Student: Which surface does this minibinder cover on its target, the Roadblock/LAMTOR2 domain-containing protein from Nitrososphaera?

The target sequence is: MAEAKQFCADVLALDPSIRFAGVADSTGMSVHFVYRDGLVPLLSQEETVKSMLQAVLRSGTRVTLENKLGECAYTLSLYKKVKRVTIPLRPPTTSRPNAILMISLDANVNHDAVIDGKVMPFLQQARLEL

The 74-residue starting binder is: MDFFEEIMRLKREMDASGDDEEKFYLAVEILDLQEDWLDANEDNPEVSIEEYKDVVRAAKEANDFIDEYLKRNQ

Predicted complex (target, then binder):
């Protein structure tokens, strides 16, 4: 719990455009998240938890295609007010993810610069145990 | 159709089955219905977090079984 919330805080600190970072494991039993300081969330806490569980389900569906398409690196949803990214978290010893990381970004940020330039390199070095 | 009830029924059938091929097809059907459930309910505020968690667990069990089954048959 403290380790997962700290992991989310570390992700949040990678760039000032990151509004939110959250982690949910593949069972849905562990859901943790943090918002950028001073931010008024667009979703309620209940809506946030449900949205993360939806992302776990959709991530599981994508895994079924990976033997044909290769590993999914992340998905991106563009809303008028926010950009949302879901990243499968894969243990070093397996190709199968055991969690997802969800990030929301300011709508006008260059998401490639943040995700590819900062978040993905951070994930290659970080360890998260759920 | 009540996708949630059907998913839970198939999960019970899968758990009770002693036939791996039968379990495989039940798991595939669970995943198909899970997509239908999600499409029907992603904007429905009346669906509880507990129902979401039940569907996530059923989908995970189905996915885990399919992965194991395919590995054994290679």
């Amino acid at each position: 719990m403290a380790e997962a919330k700290q992991f989310c805080a570390d992700v949040l600190a990678l760039d000032p455009s990151i509004r939110f970072a959250g982690v949910a494991d593949s069972t849905g039993m562990s859901v943790h998240f943090v918002y950028r300081d001073g931010l008024v969330p667009l979703l309620s806490q209940e809506e946030t938890v449900k949205s993360m569980l939806q992302a776990v389900l959709r991530s599981g569906t994508r895994v079924t295609l990976e033997n044909k398409l290769g590993e999914c690196a992340y998905t991106l949803s563009l809303y008028k007010k926010v950009k949302r990214v879901t990243i499968p978290l894969r243990p070093p010893t397996t190709s199968r993810p055991n969690a997802i990381l969800m990030i929301s970004l300011d709508a006008n940020v260059n998401h490639d610069a943040v995700i590819d330039g900062k978040v993905m390199p951070f994930l290659q070095q970080a360890r998260l145990e759920l | 159709m009540d996708f949630f009830e059907e998913i839970m029924r198939l999960k019970r059938e899968m758990d009770a089955s002693g036939d791996d091929e039968e379990k495989f097809y039940l798991a595939v059907e669970i995943l198909d219905l899970q997509e239908d459930w999600l499409d029907a309910n992603e904007d429905n505020p009346e669906v509880s977090i507990e129902e979401y968690k039940d569907v996530v667990r059923a989908a995970k069990e189905a996915n885990d079984f399919i992965d194991e089954y395919l590995k054994r048959n290679q």

Tutor: It covers a helical stretch of the target, roughly E46 to T61, and loops around S26, T27 and R96. Nonpolar L53 and L57 lie mid-patch, flanked by K50, Q54 and R58. The binder meets them with helices 2 and 3 and their connecting loop. All structures and outcomes here are computed predictions, untested by experiment. Each candidate is built on and compared with the template, the best design so far.

Student: Is binding up, down or flat after L38D+P45D?

Tutor: Far down, in the prediction. Binder L38, on helix 2, rests against target Q54, L57 and R58. Aspartate bonds to Q54 and R58 but abandons L57, while binder D45 in the loop approaches the like-charged target E47. Lost nonpolar packing and repulsion could both contribute.

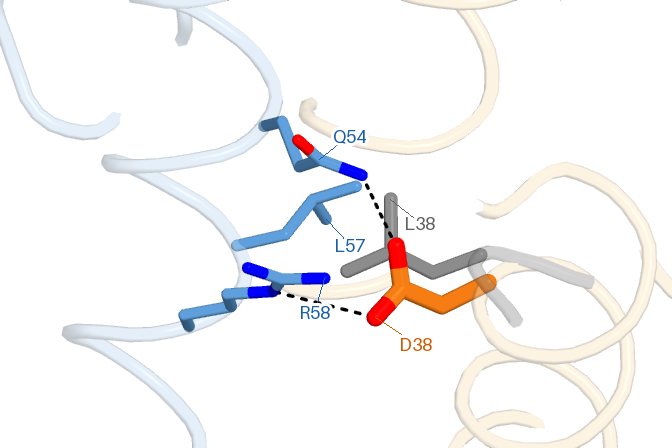
L38D beside target Q54, L57 and R58, with the old side chain gray, the new one orange and target residues blue. Each close-up shows one of several predicted models, with close polar atoms joined by dashes; the discussion ignores those that don't recur across predictions.

Student: Does D39E+K53Q+E68D give the target a stronger partner?

Tutor: Yes, a stronger predicted partner, and it becomes the template. On helix 3, binder K53 only grazes the target, whereas glutamine hydrogen-bonds to the backbone of target G28 and lies against M29. Binder position 39 loses its salt bridge to target R58, and 68 has no lasting contact either way. Glutamine's fit is a plausible cause, though it isn't isolated.

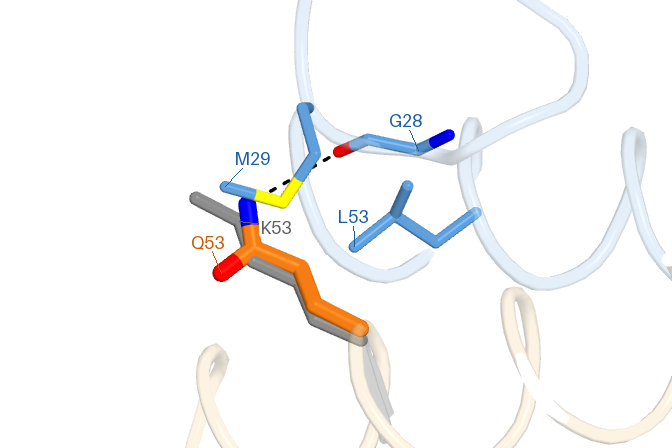
K53Q with target G28, M29 and L53.

Student: Would E42L+N44D count as affinity maturation?

Tutor: No, it erodes predicted affinity. Binder E42 ties the loop down through a backbone hydrogen bond to target Q54 and a salt bridge to R58. With leucine both disappear, and binder D44 merely brushes target K50.

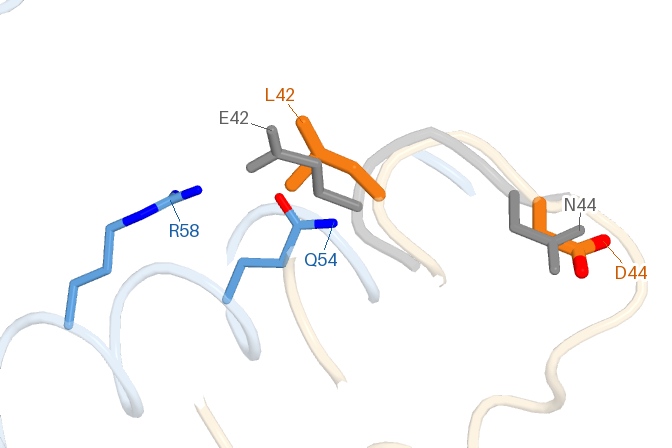
E42L+N44D with target Q54 and R58.

Student: Which way does binding go with E35A+Q53E+D64A?

Tutor: Sharply down, as modelled. Glutamate at binder 53 lacks glutamine's hydrogen-bond donor, and the link to target G28 goes. Alanine at 64 removes a salt bridge to target R96. Binder E35 has little contact to lose, so the other mutations seem likelier causes.

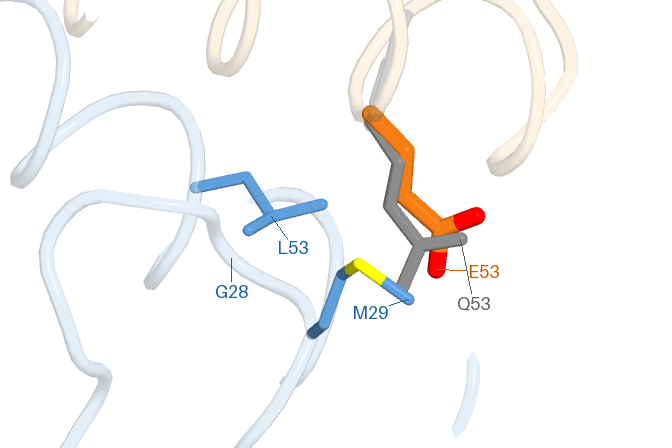
Q53E near target G28, M29 and L53.

Student: Is W37M+E42Y a stronger partner than the template?

Tutor: No, it is predicted to be much weaker. Binder W37 covers target L57 with a broad ring, while methionine hardly reaches it. Tyrosine at 42 also gives up the bonds to target Q54 and R58.

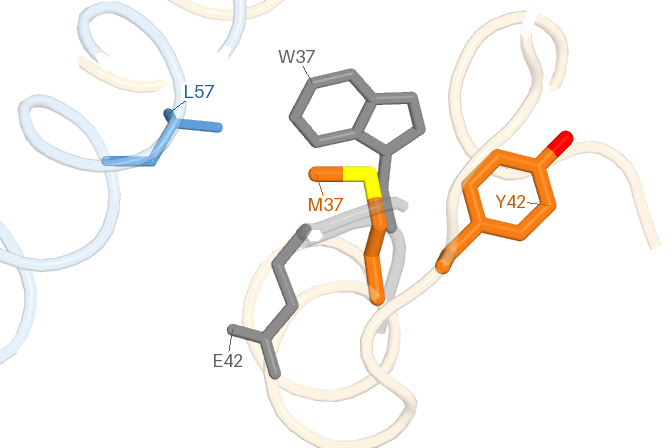
W37M+E42Y near target L57, with the old binder laid onto the new pose.

Student: Does L38I+Y52S mature affinity?

Tutor: No, computed affinity falls steeply. Binder Y52, on helix 3, spans target K50, L53 and Q54 and hydrogen-bonds to Q54; little serine retains only L53. Binder I38 loses target Q54 too, as does the backbone of binder E42, apparently leaving that glutamine poorly held.

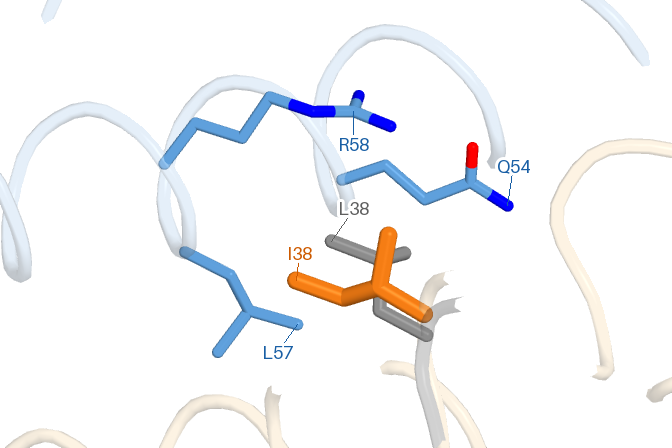
L38I with target Q54, L57 and R58.

Student: Up, down or flat for E35Y+I49M?

Tutor: Predicted binding is far down. Binder I49 nestles against target E46, V49 and K50, and methionine loses E46. Binder Y35 finds no stable contact, and hydrogen bonds from binder P45 and Q53 vanish. Branched isoleucine may seat helix 3 better than a flexible chain does.

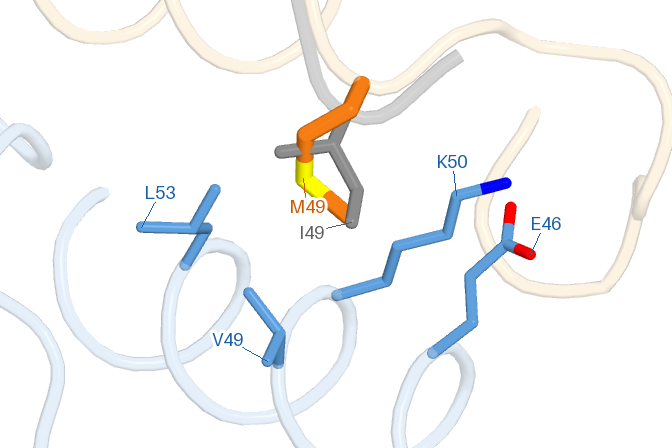
I49M among target E46, V49, K50 and L53.

Student: Could you check whether Q34K+E42D makes a stronger partner?

Tutor: It makes a weaker one in the prediction. Binder K34, on helix 2, keeps its contact with target L57 and adds hydrogen bonds to that residue's backbone and to T61. The shorter binder D42 still pairs with target R58 but loses the backbone bond to Q54. With bonds both gained and lost, the contacts don't settle the cause.

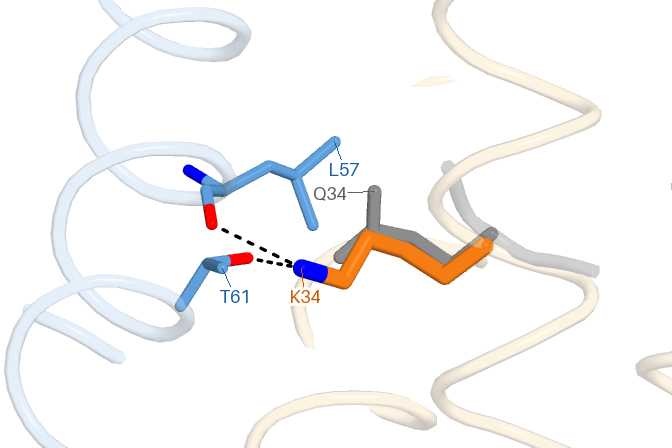
Q34K with target L57 and T61.

Student: Is Y52F+D64N an affinity-maturing change?

Tutor: No, expected affinity erodes badly. Phenylalanine preserves the ring packing but lacks the hydroxyl that bonds to target Q54. Asparagine still hydrogen-bonds to target R96, without the charge pairing. New polar contacts from binder K60 and D68 appear, but binder K71 also nears the positive target R96, so several causes are possible.

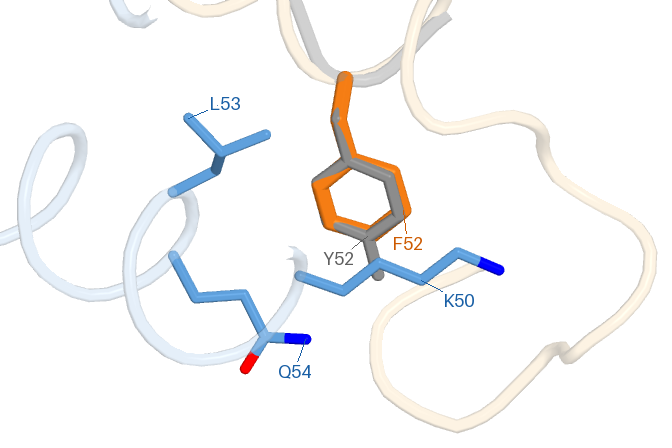
Y52F against target K50, L53 and Q54.

Student: Where does binding go after K60V+D67S?

Tutor: Far down, by the prediction. The long binder K60 lies along target S26 and T27, which valine scarcely reaches. Serine at 67 touches target R96 but cannot keep the salt bridge. New contacts between binder N63 and target G60 apparently don't compensate.

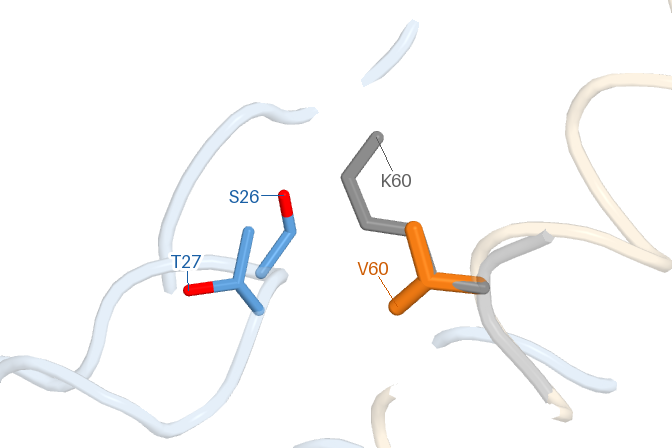
K60V beside target S26 and T27.

Student: Does the target get a stronger partner with Q53L+D64Y?

Tutor: No, a weaker one is predicted. Leucine sits against target G28, M29 and L53, and tyrosine against target R96, but the G28 hydrogen bond and binder D64's salt bridge are gone. Packing seems a poor substitute for those polar links.

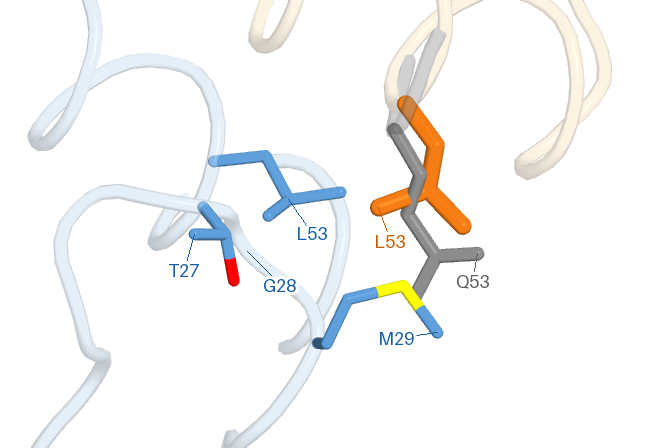
Q53L with target T27, G28, M29 and L53.

Student: Would Q34Y+Y52F+R57K mature affinity?

Tutor: No, modelled affinity drops greatly. In the template, binder Q34 touches target L57, binder Y52 bonds to target Q54, and binder R57 meets target M29. This candidate cannot be placed reliably on the target, so no new contacts explain the drop.

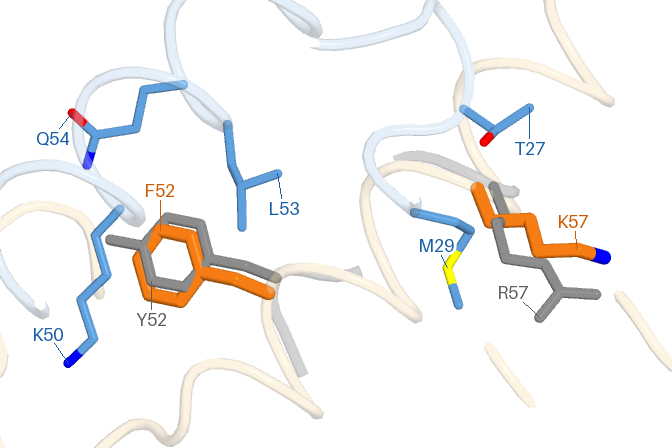
Y52F+R57K with target T27, M29, K50, L53 and Q54.

Student: Is binding up, down or flat with I49A+K60M?

Tutor: Far down, as computed. Alanine gives up binder I49's packing against target E46, V49 and K50, and only grazes K50 and L53. Methionine at 60 lies along target S26 and T27 much as lifelike lysine's long chain does, so the shrunken side chain at 49 is the likelier cause.

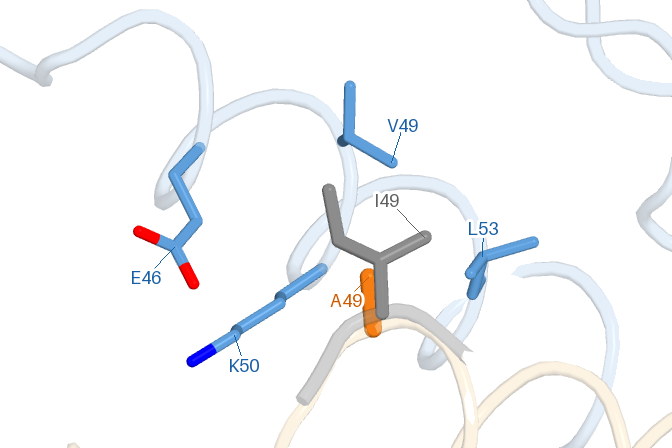
I49A among target E46, V49, K50 and L53.

Student: Does E35M+Y52D make a stronger partner?

Tutor: No, a far weaker one in the prediction, and its placement on the target is uncertain. Binder E35 only skims target T61, whereas binder Y52 is central. Replacing its ring with a small charged group beside nonpolar target L53 is plausibly costly, but that is inference.

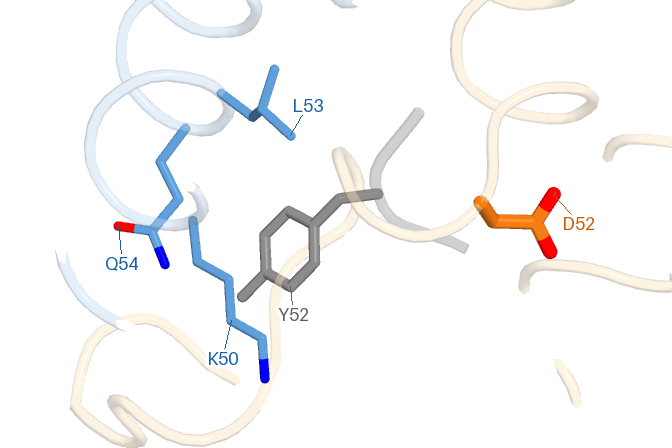
Y52D near target K50, L53 and Q54, with the candidate laid onto the template's pose.

Student: Is V28K+L70E an affinity-maturing change?

Tutor: Yes, predicted affinity rises, and it becomes the template. Neither binder position, 28 on helix 2 or 70 on helix 3, holds a consistent target contact before or after. Both trade nonpolar side chains for charged ones, but the contacts don't explain the gain.

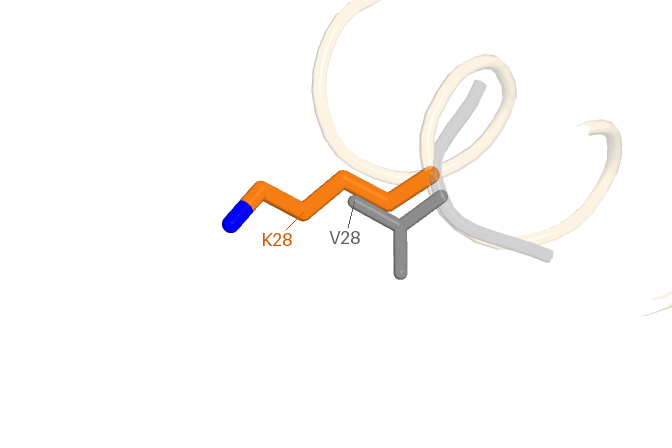
V28K, with no target residue close enough to be drawn.

Student: Up, down or flat after N63V+D67V?

Tutor: Up, as modelled, and both mutations join the template. Binder N63 makes only glancing contact, while valine there settles against target G60, V63 and T64, a patch that plausibly suits a compact nonpolar group. Binder 67 stays against target R96, which gains a salt bridge from binder D68. The two mutations' shares can't be separated.

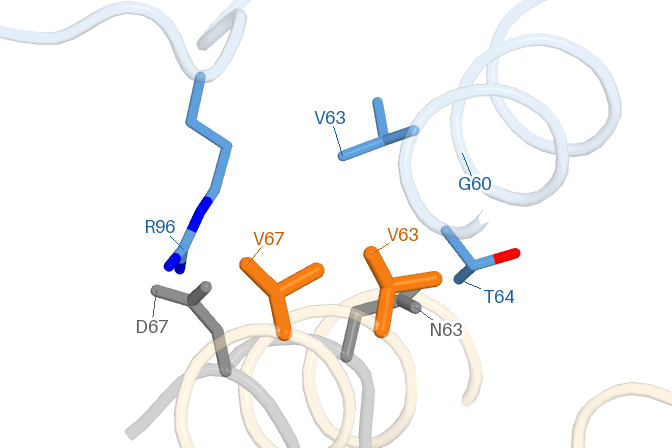
N63V+D67V with target G60, V63, T64 and R96.

Student: Does W37F+Y52L give the target a stronger partner?

Tutor: No, a weaker predicted one. Binder F37 still covers target L57. Leucine at 52 keeps target K50 and L53 but neither touches nor bonds to Q54, and binder E42's backbone bond to Q54 goes too. Leucine seems to do only the nonpolar part of tyrosine's job.

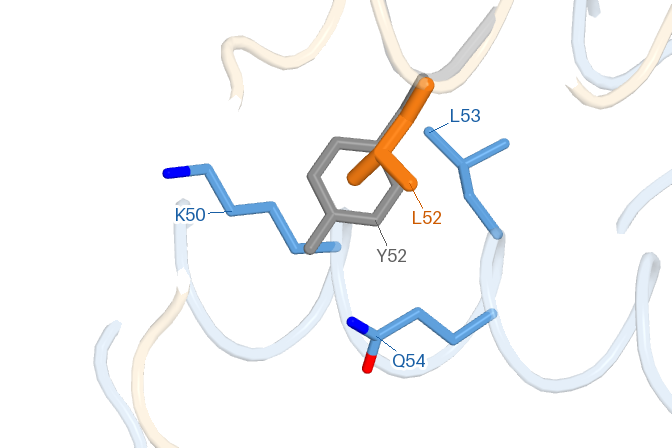
Y52L with target K50, L53 and Q54.

Student: Would you call E42M+E70D affinity-maturing?

Tutor: No, expected affinity stays about flat, and the template stands. Binder M42 loses the salt bridge to target R58 yet keeps the backbone bond to Q54, while binder 70 only brushes the target either way. Leucine, tyrosine and aspartate at 42 all lose that backbone bond in candidates that fare worse, so it may matter more than the charge.

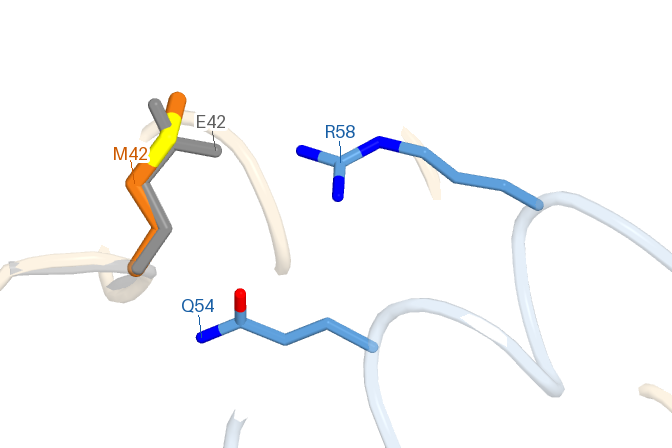
E42M with target Q54 and R58.

Student: Which way does binding go with L38H+R57H?

Tutor: Down, in the prediction. Binder H38 keeps target Q54 and R58 but loses L57, which binder Q34 also leaves. Binder H57 hardly reaches target T27, where arginine rests in the template, and binder K60 loses T27 as well. Thinner packing at either site could be responsible.

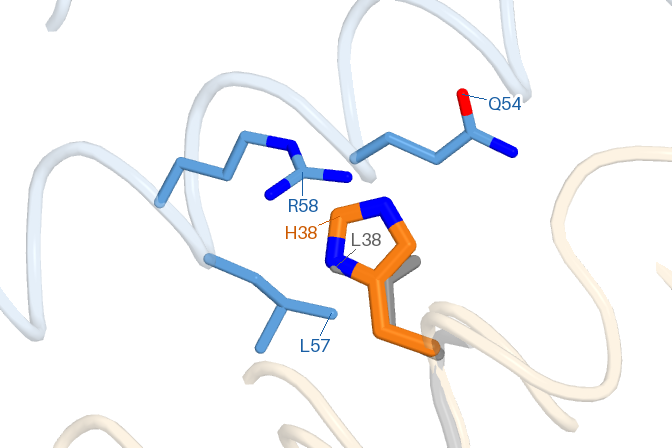
L38H with target Q54, L57 and R58.

Student: Which design is best overall?

Tutor: The one carrying V28K+D39E+K53Q+N63V+D67V+E68D+L70E. It is predicted to bind far better than the starting binder, and its interface is modelled with confidence.

Its sequence is: MDFFEEIMRLKREMDASGDDEEKFYLAKEILDLQEDWLEANEDNPEVSIEEYQDVVRAAKEAVDFIVDYEKRNQ

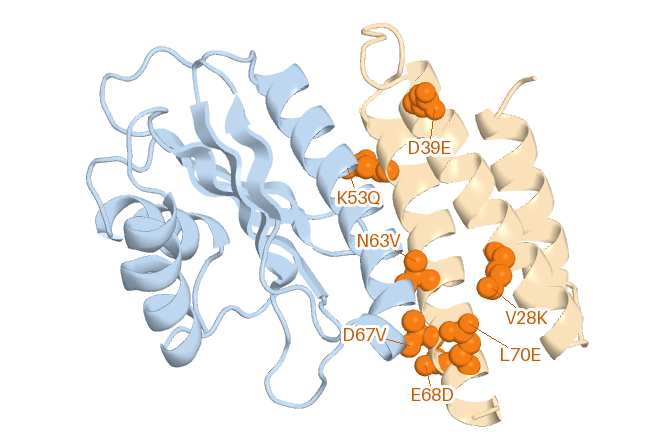
The whole final complex, target pale blue and binder pale orange, with side chains that differ from the start as orange spheres.

Student: So what does this target want from a binder?

Tutor: Since the mutations come in groups, each position's preference is an inference. The predictions favor a nonpolar core over target L53 and L57, with an aromatic ring at binder 37, leucine at 38 and valines at 55 and 56. Beside these they favor branched isoleucine at 49 and tyrosine at 52, whose ring packs while its hydroxyl bonds to target Q54.

Around that core, they favor a binder loop whose backbone bonds to target K50 and Q54, glutamine at binder 53 for the backbone of target G28, and a long side chain at binder 60 along target S26 and T27. Farther along helix 3, they favor compact valines at 63 and 67, with acids at 64 and 68 facing target R96. They disfavor shrinking or charging the core, stripping the hydroxyl from binder Y52, and trading the polar links at binder 53 and 64 for packing alone.